# Nanobody variants against RaiA

The target was ribosome-associated translation inhibitor RaiA: MNISVKSVHFHADQKLVNYIEKKISRLNRYFDRTNIEAEVHLKLQDNGGRVQDKITEVKLHVPGGWMMDKKTSKTFESAINASVDTLRRQLLRHKEKTNGHGRIIEE

The starting nanobody, numbered sequentially rather than by an antibody scheme: EVQLVESGGGLVQPGGSLTLSCAASGFTSSDYEMAWYRQAPGKKRELVAFITILGLSAYMDSVKGRFTISRDNAKNSVYLQMNSLRAEDTAVYYCAAGNLRTDDFSWGQGTLVTVSS

In silico complex, binder last:
């Protein structure tokens, strides 16, 4: 899985980038690794002098298309964990749809 | 009582370095998102850098590669190492402790950094 992490109008420290990449890489377990790419955009939203909202936008390129999830939290850690959980469920549904088409199920 | 006291500001030439310190009392700073903000004359206060409760850091583009935020839990303190200073870095710098439950910041009094050619 190729993972691109970009921060919009700010720079995430390498430790933060590494944290994001590790979380996203967990999705690799559900696919053959040759066909999945991830684009991650990290954003900050100004809250008028209050703790800023952290936004993760994750786009996965999978066989047959793409899927996306956007989460907002007070921490990037919480946002990316929620995104990975949502995308994991979407990937499993996508894989079942693809694998179930024309396949034979054995007991 | 929650208190934040900044220090380390002063007058410095362009290209110079300063280390800002923020001493926290009345709370454990590692339980908060700690941040540095700055306010130049006639401008709005703007975020410079923050460090999360897990020690992960982020920086605004204007200070990329020049500033480093760090935390020393033994001293209950947060630092901003500022290198390669420019005239546009002239501002009052504020330490802030972000309460992740209420979204409110507790603010220090600020320390003046002047970068003069």

All structures were computer models, and all effects on binding were predicted from them rather than measured.

## CDR2 and its neighbouring loops

Round 1 combined F50P and Y59F in CDR2 and gave a large predicted loss. Binder Phe50 had rested against target Leu44, Lys54 and Phe76, while binder Tyr59 shared a backbone hydrogen bond with target His11. The variant could not be placed reliably. Proline removes the aromatic ring and can distort a strand, making it the likelier cause, but the edits were not separated.

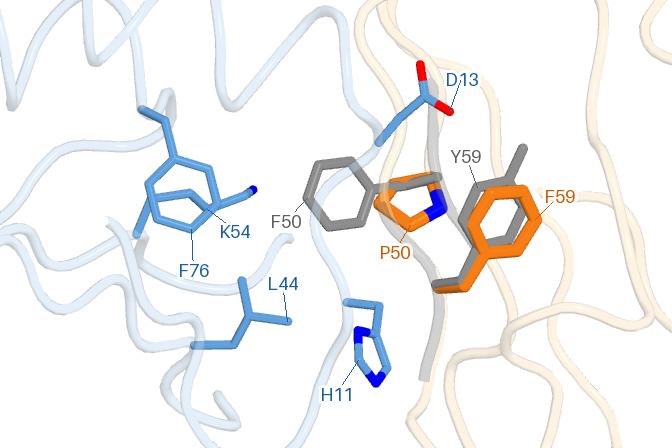
F50P and Y59F overlaid on the earlier pose, with old side chains gray, new ones orange, and target His11, Leu44, Lys54 and Phe76 blue. Each close-up shows one of several predicted models, with close polar atoms joined by dashes; some don't hold up in repeat predictions, and the text doesn't count them.

Round 2 paired A58Y in CDR2 with D104W in CDR3, also at a large predicted loss. Binder Ala58 had touched target Phe10, and binder Asp104 had formed a salt bridge with target Arg50. No dependable complex emerged. Crowding by the tyrosine, removal of the charge pair, or both could have been responsible.

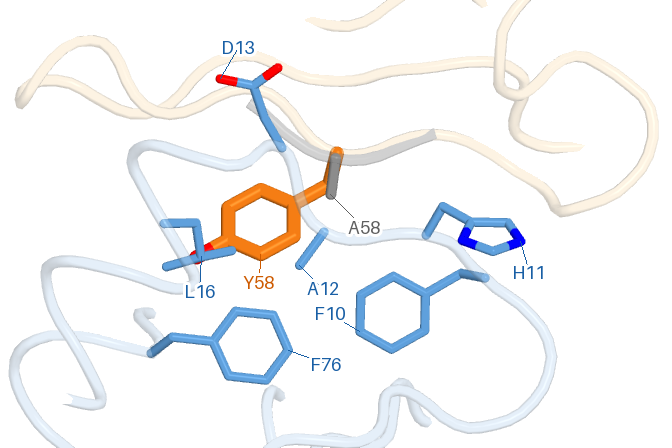
A58Y overlaid on the earlier pose near target Phe10, Leu16 and Phe76.

In round 3, A58V alone brought a large predicted loss. The binding geometry became uncertain although valine adds only two methyl groups, which suggested little spare room beside target Phe10.

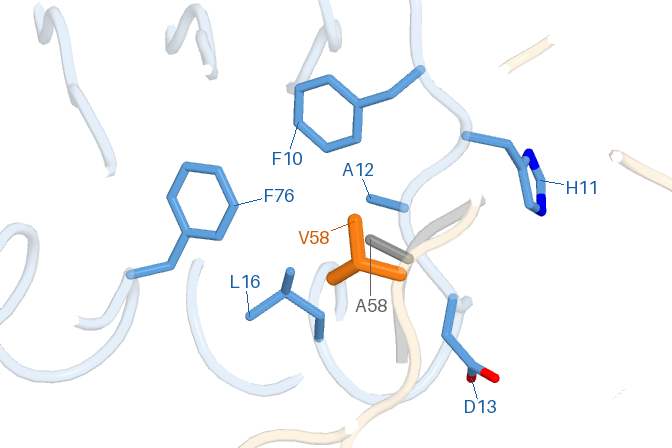
A58V with target Phe10, Ala12, Leu16 and Phe76.

Round 4 tried L54R in CDR2 with G98I in CDR3, and the predicted loss was large. Binder Leu54 had lain against Tyr19 and Glu77 on the target's helices, while binder Gly98 only grazed target Val51. Arginine might have paired with that glutamate, but there was no trustworthy pose to show it. Isoleucine may also have hindered the loop where glycine had let it bend.

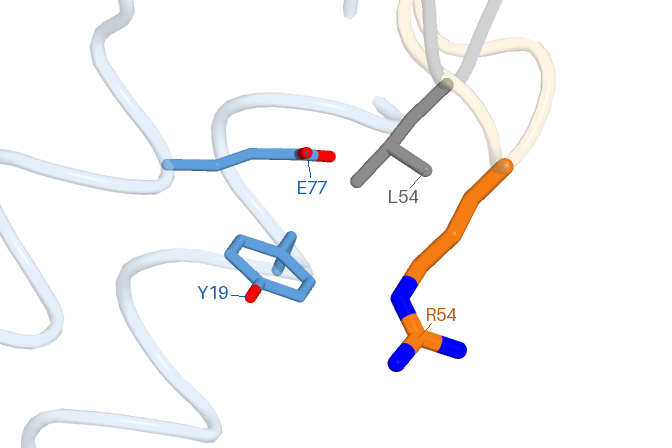
L54R beside target Tyr19 and Glu77.

E33D in CDR1 and T102V in CDR3 produced a large predicted loss in round 5. Binder Glu33 had made a salt bridge with target Lys54, and the backbone of binder Thr102 had hydrogen-bonded to target Arg50. The new contacts could not be established. Aspartate keeps the charge but is one carbon shorter, so it may have fallen short of the lysine, though the valine could also have contributed.

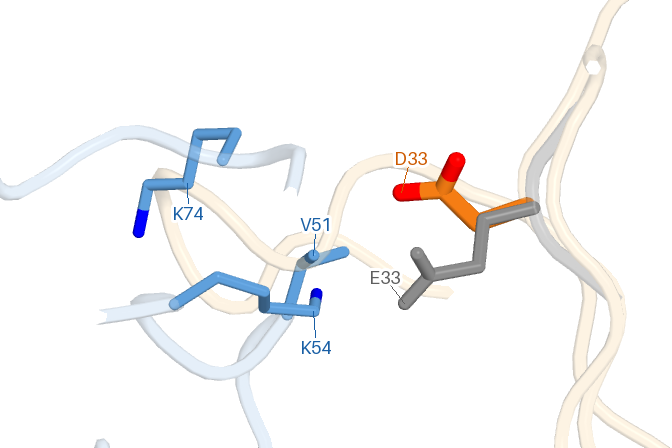
E33D overlaid on the earlier pose near target Val51, Lys54 and Lys74.

Round 6, A58N, ended in a large predicted loss. The nanobody had no convincing placement. Asparagine is larger and more polar than alanine, and probably suited the nonpolar surface of target Phe10 poorly.

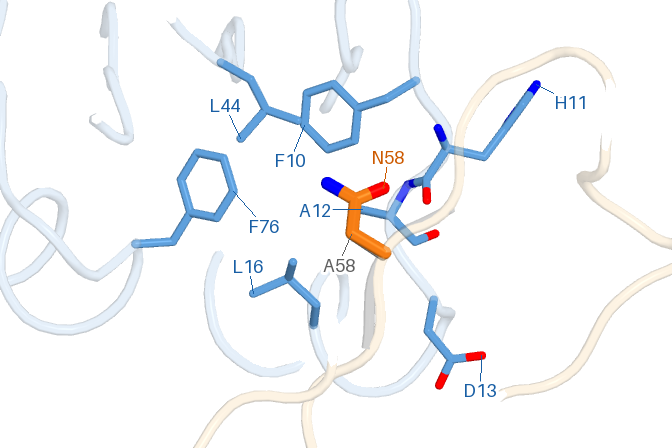
A58N overlaid on the earlier pose near target Phe10, Leu16, Leu44 and Phe76.

With L54F in round 7, predicted binding was essentially unchanged. The phenylalanine kept leucine's contact with target Glu77 but not with target Tyr19, while binder Leu100 picked up target Lys74. These shifts may have offset each other, and the starting design remained the running best.

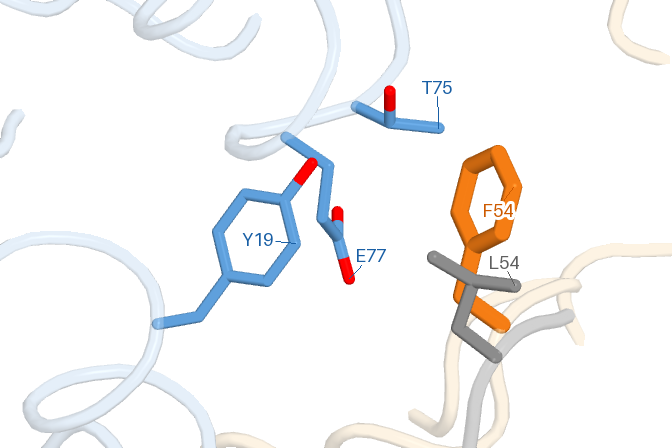
L54F with target Tyr19, Thr75 and Glu77.

Round 8 joined E33D to the CDR2 edit S57D, for a large predicted loss. Binder Ser57 had sat against target Asp13, their backbones hydrogen-bonded, so an aspartate there could have been repelled. The variant's pose was unresolved, however, and a shortened reach from binder position 33 to target Lys54 was also a possible cause.

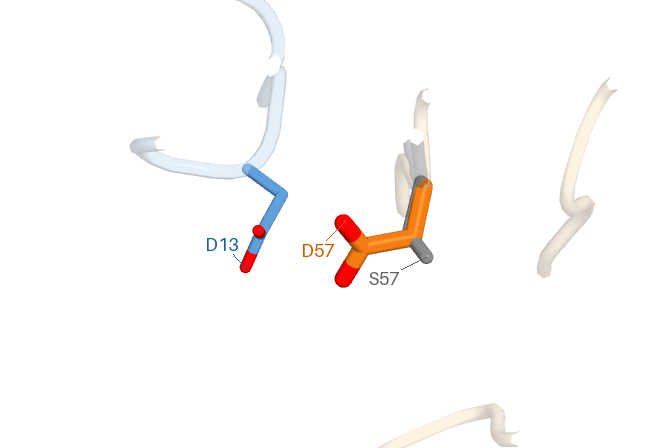
S57D overlaid on the earlier pose beside target Asp13.

Round 9 tested A58S, and a large predicted loss followed. A single added hydroxyl left the complex poorly defined. Together with valine and asparagine, serine suggested that the spot against target Phe10 favored a side chain both small and nonpolar.

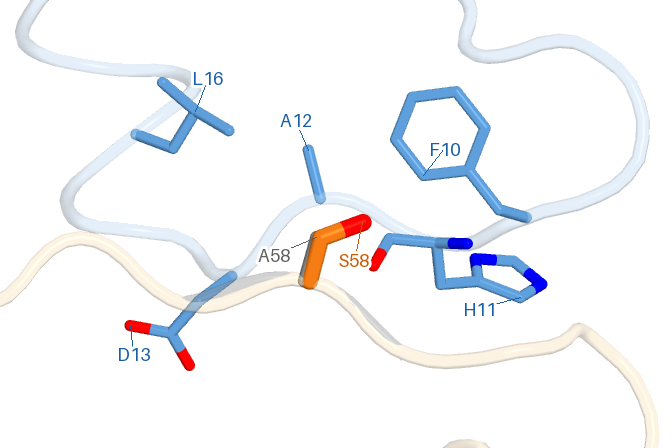
A58S overlaid on the earlier pose near target Phe10, Ala12 and Leu16.

For F50Q in round 10, the predicted loss was again large. No reliable arrangement was found. A flexible, polar glutamine presumably could not replace the broad ring that had covered target Leu44, Lys54 and Phe76.

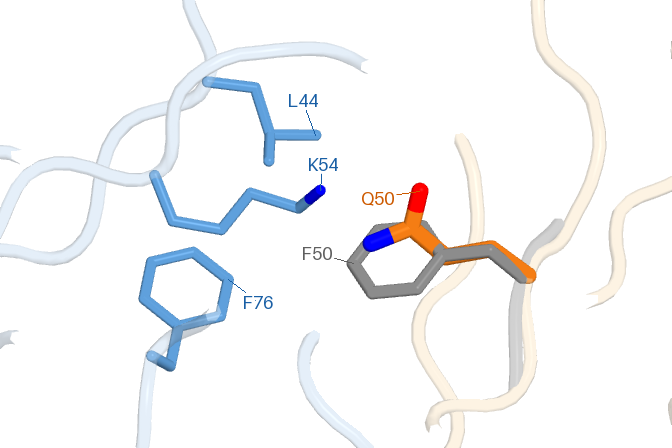
F50Q overlaid on the earlier pose near target Leu44, Lys54 and Phe76.

Round 11 introduced L54D and registered a large predicted loss. The pose was too uncertain to read, but aspartate would have offered less surface to target Tyr19 and brought a like charge toward target Glu77. Since phenylalanine had been tolerated, the position appeared to prefer hydrophobic residues.

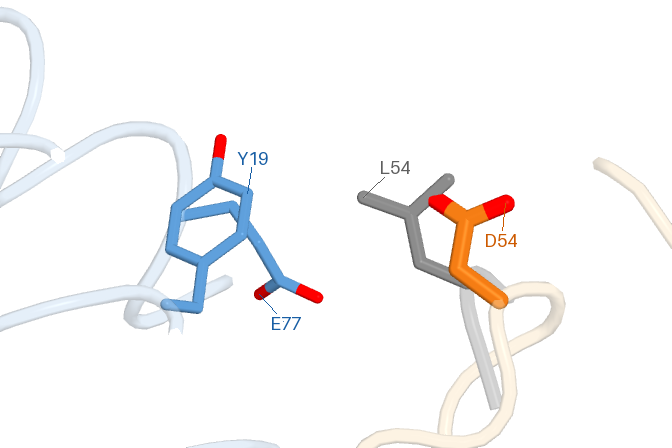
L54D beside target Tyr19 and Glu77.

## CDR3, CDR2 and the target strand around His11

In round 12, the CDR3 edit N99W led to a large predicted loss. Binder Asn99 had only brushed target Val51, and the variant could not be positioned with confidence. The contacts did not explain the result, though the bulky ring may have altered the loop's shape.

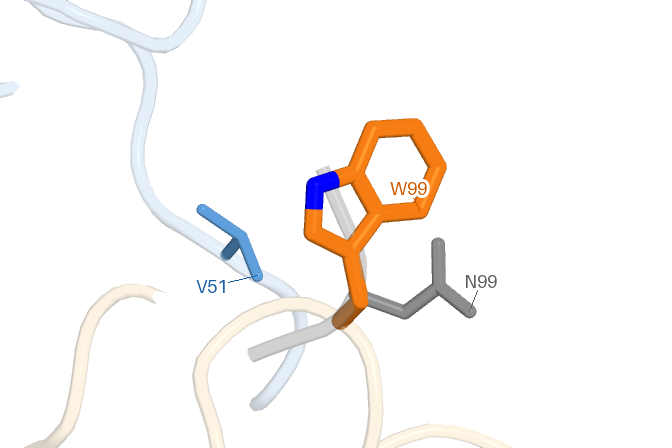
N99W overlaid on the earlier pose beside target Val51.

In round 13, the CDR2 edit Y59W yielded a large predicted gain and entered the running best. Binder Trp59 kept the backbone hydrogen bond to target His11 and added packing along target His11, Ala12 and Asp13. Elsewhere, binder Met60 reached target Leu44, while binder Ser57 stopped packing against target Asp13. The wider indole ring probably reinforced the backbone pairing by covering more of the target strand.

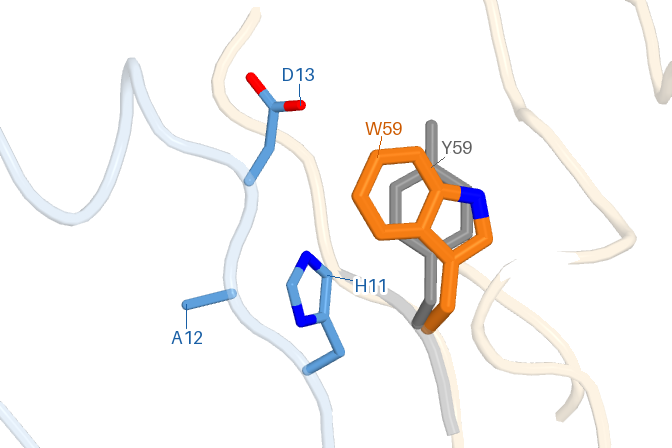
Y59W with target His11, Ala12 and Asp13.

Round 14 repeated A58V, now alongside Trp59, and showed a predicted loss. This time the pose held, and valine still touched target Phe10. However, binder Thr52 lost its hydrogen bond and packing with target Glu77, and binder Leu56 parted from target Tyr19. The extra bulk seemed to push CDR2 away from the target's helices, and Ala58 stayed.

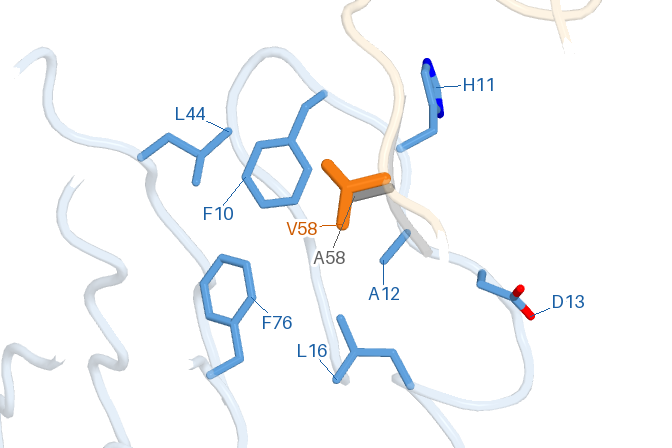
A58V with target Phe10, Leu16, Leu44 and Phe76.

## The target's helices and the loops around Arg50 and Lys74

L100M in CDR3 came out as a predicted loss in round 15. Leucine had only skimmed target Val51, Lys74 and Thr75, whereas methionine settled against Val51 and Lys74. The closer contact did not account for the outcome; one possibility was the cost of holding a more flexible side chain still.

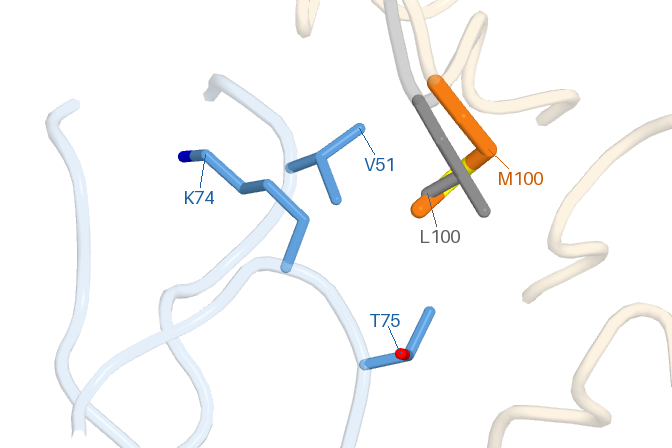
L100M with target Val51, Lys74 and Thr75.

Round 16 made the CDR2 edit L56G, a predicted gain that was carried forward with Y59W. Leucine had contacted target Lys15, Leu16, Tyr19 and Glu77, while glycine hardly reached target Asp13, Lys15 and Leu16. The neighbouring binder Ser57, though, formed new hydrogen bonds to target Asp13 through both backbone and side chain. Glycine may have let the loop adopt a shape whose polar contacts outweighed the lost packing.

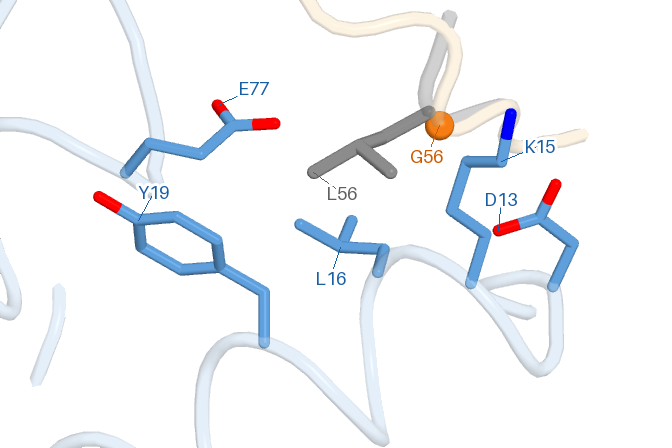
L56G with target Asp13, Lys15, Leu16, Tyr19 and Glu77.

Round 17 placed F105W in CDR3, at a predicted loss against the running best. Like phenylalanine, tryptophan lay against target Arg50 and Val51, and it added a hydrogen bond to the Arg50 backbone. Meanwhile, the backbone of binder Thr102 lost its bond to that arginine. The larger ring may have shifted CDR3, but this exchange of bonds did not clearly explain the result.

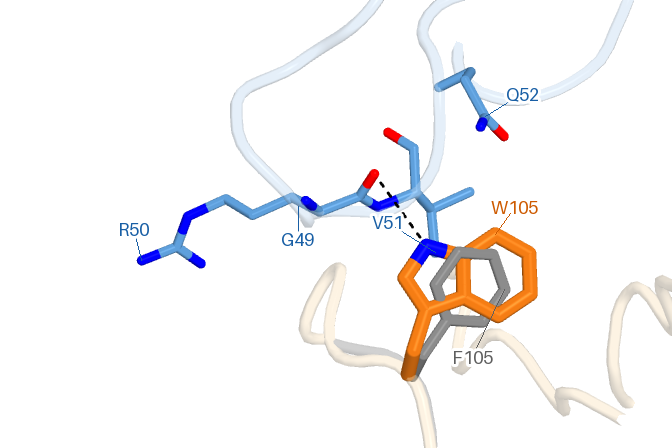
F105W with target Gly49, Arg50, Val51 and Gln52.

Round 18 combined L100V and F105E in CDR3 for a predicted gain, and both edits joined the running best. Binder Leu100 had by then been resting on target Lys74; valine met target Thr75 instead. Binder Glu105 preserved the packing against target Arg50 and Val51, adding a salt bridge to the former and a hydrogen bond to the latter's backbone. In the binder framework, Tyr37 and Arg45 gained hydrogen bonds to the backbones of target Gln52 and Gly49, respectively.

In exchange, binder Leu54 left target Glu77, and binder Glu33 came close to that like charge. Backbone hydrogen bonds from binder Asp61 to target His9 and from binder Thr102 to target Arg50 also disappeared. The new salt bridge was a plausible source of the gain, but neither edit was tested alone.

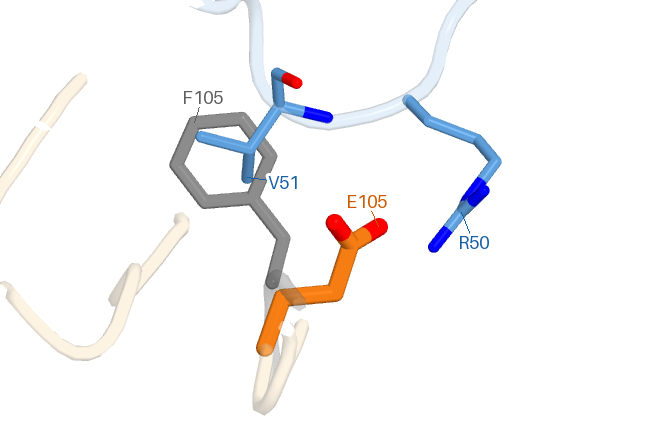
F105E beside target Arg50 and Val51, with the old binder overlaid on the new pose.

## The whole interface

The best design overall carried L56G, Y59W, L100V and F105E, and showed a large predicted gain over the start, with a confidently modelled interface.

Its sequence: EVQLVESGGGLVQPGGSLTLSCAASGFTSSDYEMAWYRQAPGKKRELVAFITILGGSAWMDSVKGRFTISRDNAKNSVYLQMNSLRAEDTAVYYCAAGNVRTDDESWGQGTLVTVSS

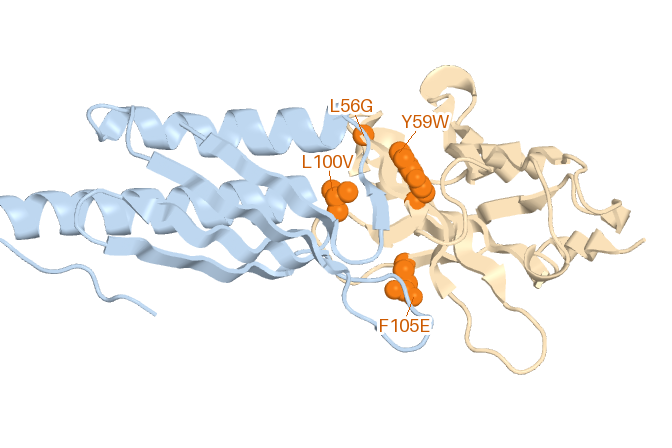
The final complex, with the target pale blue, the binder pale orange, and side chains that differ from the start as orange spheres.

Along the target segment from Phe10 to Asp13, the predictions favored backbone pairing through binder Ser57 and position 59, with a broad tryptophan at 59 and a small, nonpolar alanine at 58. Elsewhere in CDR2, they favored phenylalanine at 50 against target Lys54 and Phe76, a hydrophobic residue at 54, and glycine over leucine at 56. Binder Thr52 supplied a hydrogen bond to target Glu77.

The target's basic residues were met by acidic ones in the best model: binder Glu33, Asp103 and Glu105 paired with target Lys54, Lys74 and Arg50, respectively. Support for binder Glu105 and Val100 applied only to the two together.

Among single binder edits, the predictions disfavored larger or polar residues at 58, glutamine at 50, aspartate at 54, methionine at 100, and tryptophan at 99 or 105. Shortening binder Glu33 also looked risky, though it was only tried alongside other edits. Added contact alone was a poor guide to predicted binding, which seemed to depend as much on how the neighbouring residues settled.